# Substitutions in a minibinder against bacterial ATP-dependent 6-phosphofructokinase

The surface this binder covers is a stretch of β-strand flanked by helices and loops, carrying aromatic and aliphatic side chains along with a few polar ones. It belongs to bacterial ATP-dependent 6-phosphofructokinase, an enzyme of glycolysis. All structures and binding changes described here are computed, not measured.

Target sequence: MKRIGILTAGGDTPALNATIHGAVARANQLSIEAYGFIKGYNSLYNERVPHVHLNPLYQEIPELDPTKGGTILGSSRDYVDPNDDEALSKITQKLNRLKIDGLVCIGGDGTLNGLQPLADRIPVVLAPKTIDNDLGFVEKTFGFETSVQVASEIITSAHCEAEGAENGIGIVKLMGRDSGFITATASLANSVVDFCLIPETPFRFNGPNGICAAIHRRIEQNKHAVIVVAEGAGQDLFENSKKTIDASGNVLKDDIGELLKQEISAYFQQINTPVSIKYLDPSYHIRSVSANAADAVFCHLLAEYAVHAGMSGKTNLVIGYWNNFFTHVPIQLATKERRMVDLDSALWRGVVSATQQDKASRTNTDSIS

Starting binder, 69 residues: SEDEIQEKFERELDEFVRKKPEYSREELIQKLRRIVEKYEGLLPNVSLEVKGDIIFIKARTYQFIILLN

This is the structural model for those sequences.
Amino acid sequence: MKRIGILTAGGDTPALNATIHGAVARANQLSIEAYGFIKGYNSLYNERVPHVHLNPLYQEIPELDPTKGGTILGSSRDYVDPNDDEALSKITQKLNRLKIDGLVCIGGDGTLNGLQPLADRIPVVLAPKTIDNDLGFVEKTFGFETSVQVASEIITSAHCEAEGAENGIGIVKLMGRDSGFITATASLANSVVDFCLIPETPFRFNGPNGICAAIHRRIEQNKHAVIVVAEGAGQDLFENSKKTIDASGNVLKDDIGELLKQEISAYFQQINTPVSIKYLDPSYHIRSVSANAADAVFCHLLAEYAVHAGMSGKTNLVIGYWNNFFTHVPIQLATKERRMVDLDSALWRGVVSATQQDKASRTNTDSIS
Amino acid sequence: SEDEIQEKFERELDEFVRKKPEYSREELIQKLRRIVEKYEGLLPNVSLEVKGDIIFIKARTYQFIILLN
Repeated sequence: MKRIGILTAGGDTPALNATIHGAVARANQLSIEAYGFIKGYNSLYNERVPHVHLNPLYQEIPELDPTKGGTILGSSRDYVDPNDDEALSKITQKLNRLKIDGLVCIGGDGTLNGLQPLADRIPVVLAPKTIDNDLGFVEKTFGFETSVQVASEIITSAHCEAEGAENGIGIVKLMGRDSGFITATASLANSVVDFCLIPETPFRFNGPNGICAAIHRRIEQNKHAVIVVAEGAGQDLFENSKKTIDASGNVLKDDIGELLKQEISAYFQQINTPVSIKYLDPSYHIRSVSANAADAVFCHLLAEYAVHAGMSGKTNLVIGYWNNFFTHVPIQLATKERRMVDLDSALWRGVVSATQQDKASRTNTDSIS
Repeated sequence: SEDEIQEKFERELDEFVRKKPEYSREELIQKLRRIVEKYEGLLPNVSLEVKGDIIFIKARTYQFIILLN
């Protein structure tokens, strides 16, 4: 009897149900039973949290709908302490009792750190669900393409509103705690962005090379401006930042979108120029949408490779994507250094050519404008 | 079958990777090349590429990363 376990951990992203469905569909083809663990890590640790047979008689249950956002398994941001041998032993005993031959964990970058102690005891394979696209040798994760598409639509709406207002300024904050891949990609995908602010490119509010002066020059030229900012950008501008850690071990970020709104408003008030500033934080919406076609194809294939790896008894690895190949990436390599937007890359050069980026920052010495 | 040959290749790679702390850089590369060569006639798209401290191994539609240090 061959049996895989599937769980989802961390926050919601597009394509969680589509990825679960892809794994179950492949398990059906291989005559493998698929067990879903309810509420992520908690179902493995807590004997009272149930599991569900996702494919009785090798057919997926009707509740598994790949077109819906979220996850039918639920999720937990809880994290197993790597030094809690009793918890790890309980998890191992439960998986052995259920005869789980391999565990496919669908989770983000915070989930990788929590999974490593488990991966040393039982076969564990990670299907990465981060939309930040910042894992090593994981050029694309499921949810990234959908997030870029939705972000581009929201940027278009922000632009339309800014055009219609007197000196309209649209601010759109996107996900990106440590890397600016979504923000850069969505800015390039939508030609209406004037300023793309990411963690890799520091900026200042004041002075002739500051963002406020650059926005002022753009408004004089174009009568509106659109700013897209990653949540991790400009975090050094907060004087009294409190370091709060979420349940997955990640540092919570101060609200750079609200700071931008305040500083830009103050600047234009000081120069007696009326502006209309609208700040949008669409992260809640982006997390809840269903997968687009590109992500649906990608997550189905990713899920197949995760099932194959888990059933082969492989452990302590991420199913990544590199040079057009689904790639077995050791977890320590995927998490060794966070991928950052390469300022010499075609992506960033495209952003610079499509925006007013060069006029706002002196710290980008690779800029040619 | 190609699936069975693929599983054998992957098992041999996994077993070797668990022993890599015992080998020098040159020994590790040489032994990996020998493993890869055994399968070049048995599986499509088999290759090994060294880039700095990272080895990329391909077979069929799969890719594997091995760290040299």

In the starting model, the binder's third strand pairs with the target's backbone at F326 and H328. Its second strand lies against target F137, W322 and F325, and its first helix forms salt bridges with target K314. Each mutant is built from, and compared with, the best design so far.

## E10A and I54Q

Does the E10A, I54Q mutant bind better or worse than the starting design?

Prediction: Far worse; modelled binding drops sharply. Binder E10, in the first helix, forms a salt bridge with target K314, while I54, in the second strand, rests against target F137. The mutant cannot be placed reliably on the target. Losing the charge or making a nonpolar contact polar could each be responsible.

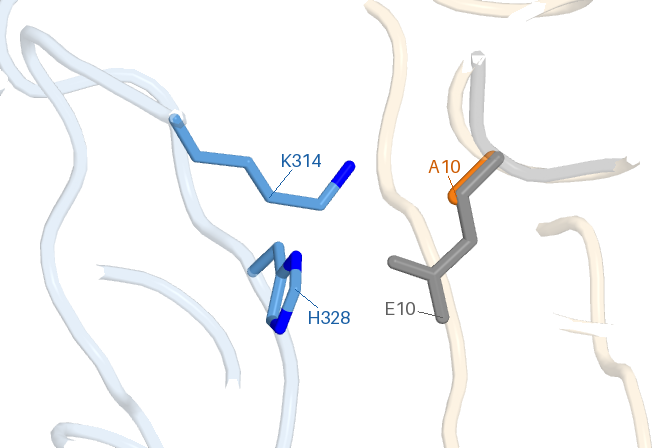
E10A near target K314 and H328, overlaid on the earlier pose, with the old side chain gray, the new one orange and target residues blue. The close-ups each come from a single predicted structure, whose polar contacts are dashed; only those that persist from model to model count as bonds in the text.

## F56Y

How does F56Y look for binding?

Prediction: Very poor; computed binding deteriorates greatly. Binder F56, in the second strand, nestles against target F137 and W322. Tyrosine adds only a hydroxyl, yet no convincing complex emerges. That polar group may be hard to accommodate between the target's aromatic rings.

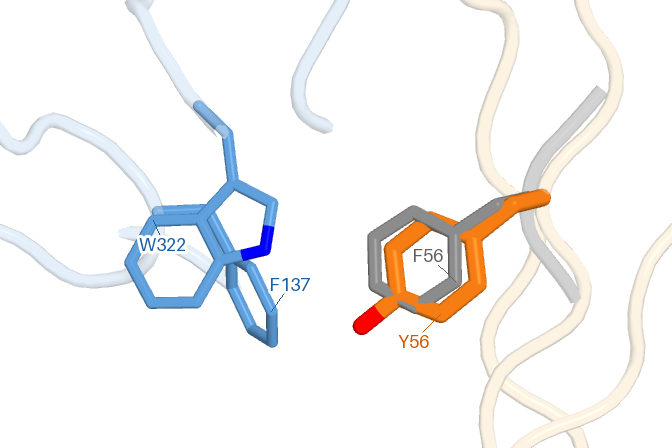
F56Y, overlaid on the earlier pose, beside target F137 and W322.

## K58L and Q63R

Are K58L and Q63R likely to reinforce the interaction?

Prediction: No, they are expected to undermine it severely. Binder K58, in the second strand, leans on target F325. Q63, in the third, pairs with the backbone of target F326 and H328, touches F325 and T327, and hydrogen-bonds to T327 and the W322 backbone. The mutant's placement is uncertain. Arginine may fit this close-knit site badly, but its effect cannot be separated from that of K58L.

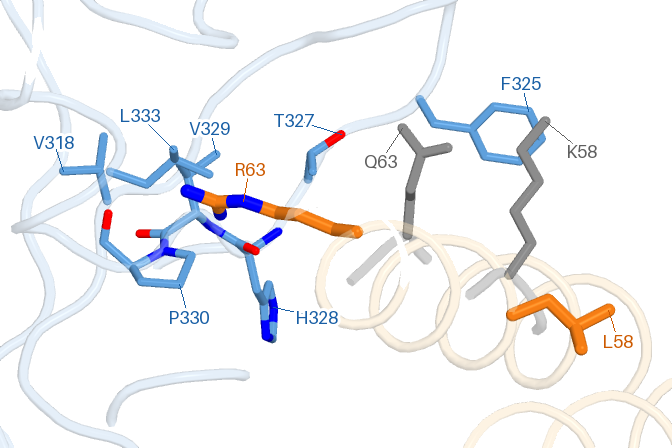
Q63R and K58L, overlaid on the earlier pose, with target residues including F325, T327 and H328.

## Y62S

What does Y62S do to target engagement?

Prediction: Engagement is expected to be much weaker. Binder Y62, in the third strand, lies against target Y305 and hydrogen-bonds to H308. With serine, the model finds no dependable arrangement, perhaps because so small and polar a side chain leaves Y305 uncovered.

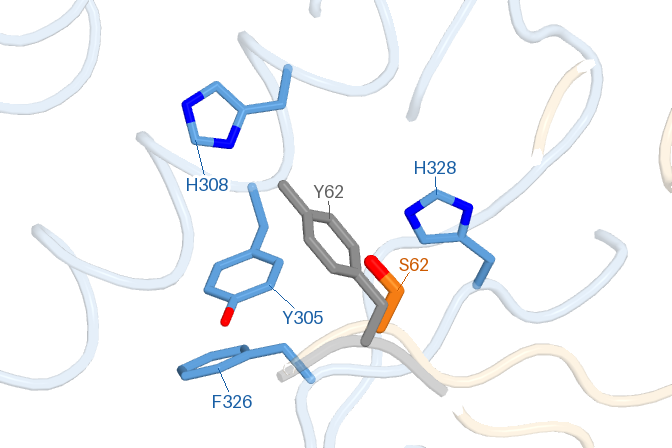
Y62S, overlaid on the earlier pose, among target Y305, H308, F326 and H328.

## Y62V and I65L

Is the Y62V, I65L mutant predicted to be the better binder?

Prediction: Yes, predicted better, and both third-strand substitutions are carried forward. Binder V62 gives up the hydrogen bond to target H308, keeps contact with Y305 and adds H328. L65 retains isoleucine's contacts with target F137, T327, V329 and L333 and its backbone bond to H328, but loses P330. Elsewhere, binder T61 loses its backbone hydrogen bond to target Y305, and binder L67 eases away from target L333.

Neither substitution can be credited alone. Still, the H308 bond appears dispensable here, and the contrast with serine suggests that position 62 needs nonpolar bulk.

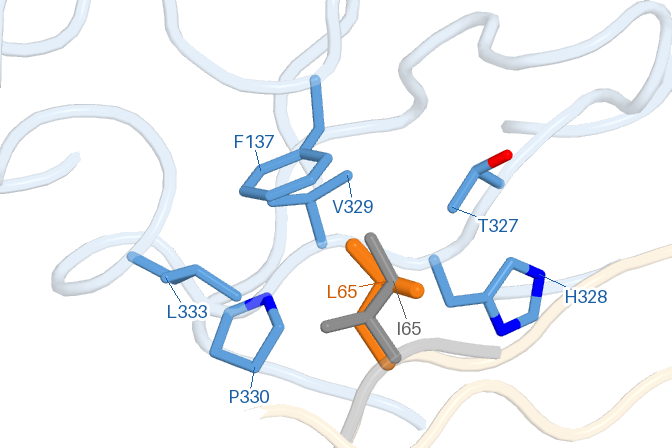
I65L among target F137, T327, H328, V329, P330 and L333.

## K51H and R60K

In the model, do K51H and R60K tighten or loosen the complex?

Prediction: They loosen the modelled complex greatly. Binder K51, in the first strand, has no lasting target contact, and R60, in a loop, only grazes target F325. The mutant has no trustworthy docked position, which these sparse contacts do not explain.

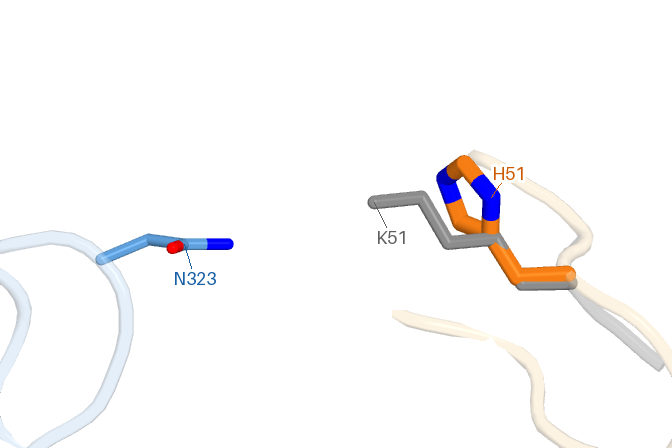
K51H, overlaid on the earlier pose, near target N323.

## L67V

Before ordering the L67V mutant, should one expect better or worse binding?

Prediction: Far worse; predicted binding falls steeply. Leucine and valine at this third-strand position both just brush target L333. The differences lie elsewhere: binder E10 loses its salt bridge to target K314, and Q63 its hydrogen bonds to target T327 and the W322 backbone. Binder D3 gains a salt bridge to target R26, and T61 a backbone bond to target F326. The binder may be settling into a less favorable position overall.

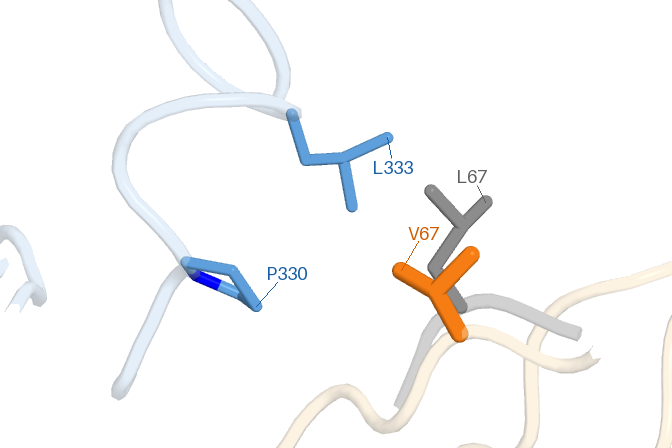
L67V beside target P330 and L333.

## L65A

How does binding look with L65A?

Prediction: Poor, with a large computed loss. Alanine keeps the third strand's backbone bond to target H328 but reaches none of leucine's partners, target F137, T327, V329 and L333. Strand pairing apparently cannot compensate for leaving this mostly nonpolar pocket empty.

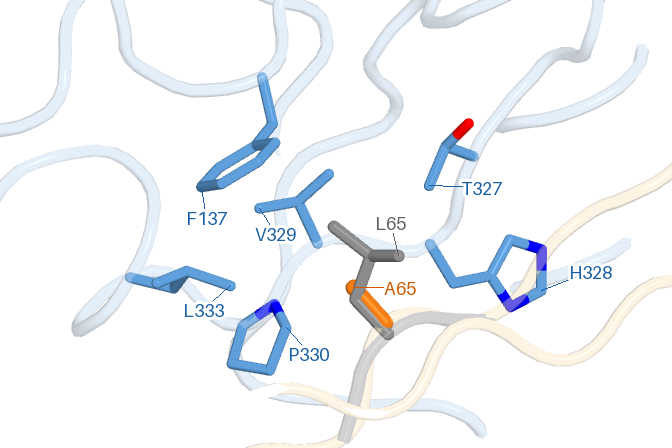
L65A facing target F137, T327, H328, V329, P330 and L333.

## S47G and Q63M

Is the interaction likely to be reinforced by S47G and Q63M?

Prediction: No, it is expected to stay about the same, and neither substitution is kept. Binder position 47, in the first strand, makes no persistent contact either way. M63 loses glutamine's side-chain hydrogen bonds but preserves the backbone pairing and lies against target W322, F325 and T327. Binder N45 also gains contact with target F325, and T61 a backbone bond to target F326. These gains may offset the lost polar bonds.

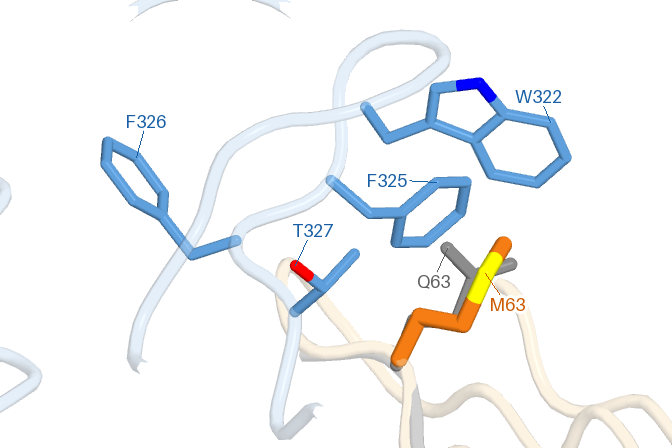
Q63M beside target W322, F325, F326 and T327.

## L67P

What is the consequence of L67P for target engagement?

Prediction: Stronger engagement is expected, so P67 joins V62 and L65 in the best design so far. Where leucine only skims target L333, proline sits against it. Since valine fares badly here, smaller size alone is an unlikely explanation. Proline's ring may hold this part of the third strand in a suitable shape.

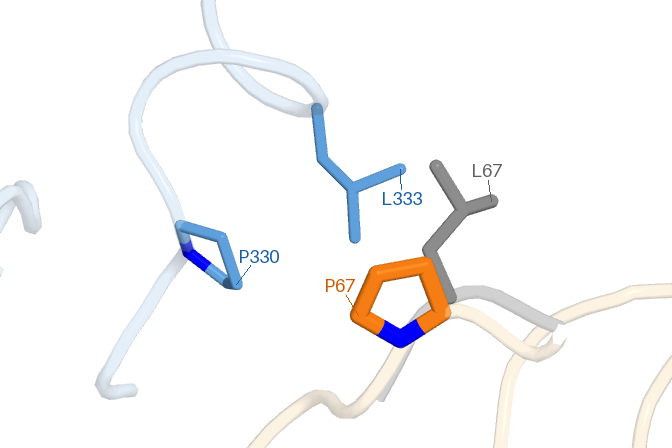
L67P next to target P330 and L333.

## L65Y

Is the L65Y mutant predicted to be the better binder?

Prediction: No, predicted far worse. Binder L65 fills the space among target F137, T327, V329 and L333, and tyrosine yields no reliable complex. Taken with alanine, this suggests a pocket that needs filling but cannot take a large ring with a polar tip.

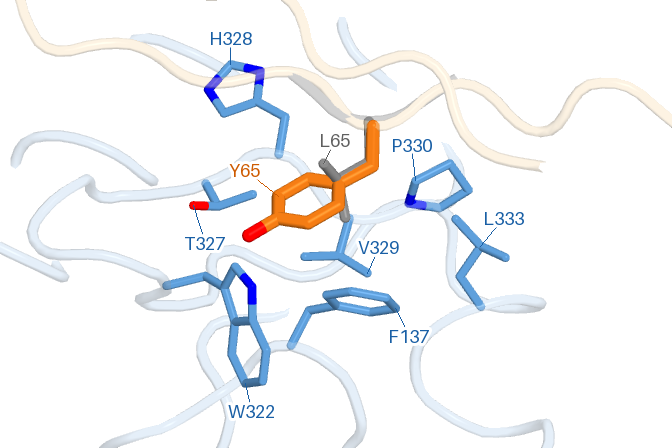
L65Y, overlaid on the earlier pose, with target residues including F137, T327, V329 and L333.

## I55V

Does I55V tighten or loosen the modelled complex?

Prediction: Neither; computed binding is about the same, and I55 stays. Neither side chain at this second-strand position engages the target steadily, so trimming a methyl group plausibly matters little.

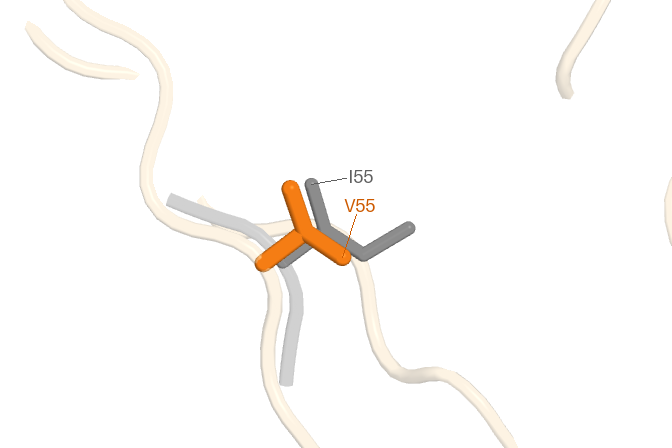
I55V, with no target residue close enough to draw.

## F16V

Does the F16V mutant bind better or worse than the best design so far?

Prediction: Better; modelled binding improves, and V16 is kept. Position 16, in the binder's first helix, has no sustained target contact before or after, and binder V62 loses its contact with target H328. The contacts do not explain the gain, though altered packing within the binder is a possibility.

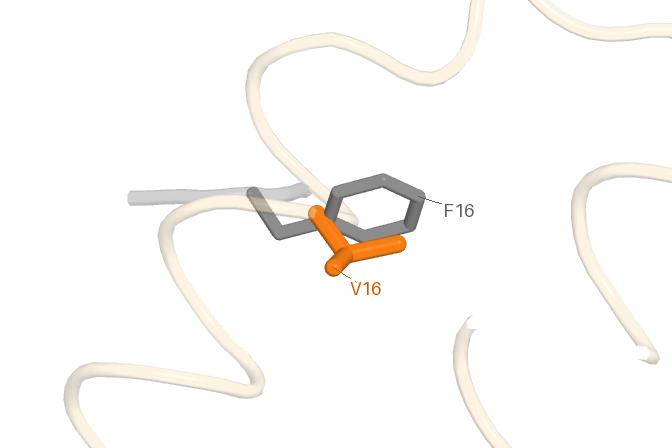
F16V, with no target residue near enough to show.

## I54V and P67F

How do I54V and P67F look for binding?

Prediction: Very poor; predicted binding deteriorates sharply. Binder I54, in the second strand, touches target F137 and L333, and P67, in the third, also meets L333. The model cannot settle on a position for the mutant. Valine may fall short, phenylalanine may crowd the site, or both.

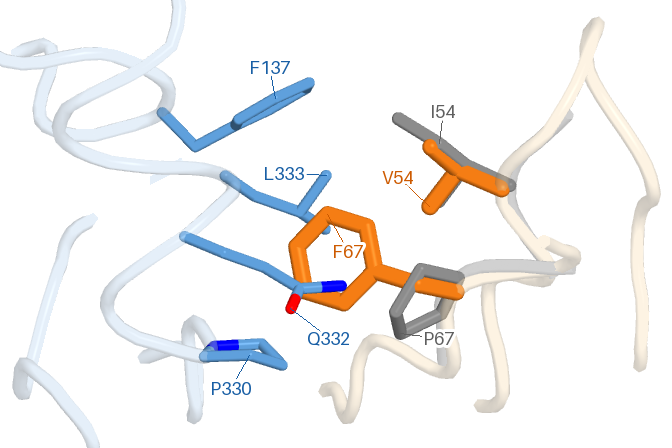
P67F and I54V, overlaid on the earlier pose, near target F137, P330, Q332 and L333.

## What this target wants from a binder

The best design overall carries F16V, Y62V, I65L and L67P, and is predicted to bind far better than the start.

Final sequence: SEDEIQEKFERELDEVVRKKPEYSREELIQKLRRIVEKYEGLLPNVSLEVKGDIIFIKARTVQFLIPLN

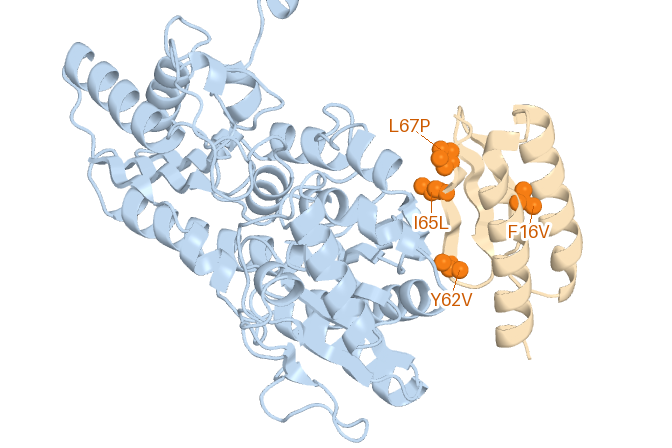
The final complex, with the target pale blue, the binder pale orange and side chains that differ from the start as orange spheres.

The predictions favor a binder strand paired with target F326 and H328 through positions 63 and 65. Along it, they favor nonpolar bulk such as valine at 62 against target Y305, leucine at 65 in the pocket beside target F137, and proline at 67 against target L333. Glutamine suits 63, although methionine is comparable when accompanied by S47G.

Around this strand, the favored design keeps binder I54 and F56 on target F137, K58 on target F325, T61 on target Y305, F64 on target H328, and acidic E10 and D14 beside target K314. Away from the interface, it prefers valine to phenylalanine at 16.

The predictions argue against tyrosine at 56, serine at 62, alanine or tyrosine at 65, and valine at 67. They also disfavor E10A with I54Q, K58L with Q63R, K51H with R60K, and I54V with P67F, though these are assessed only as pairs.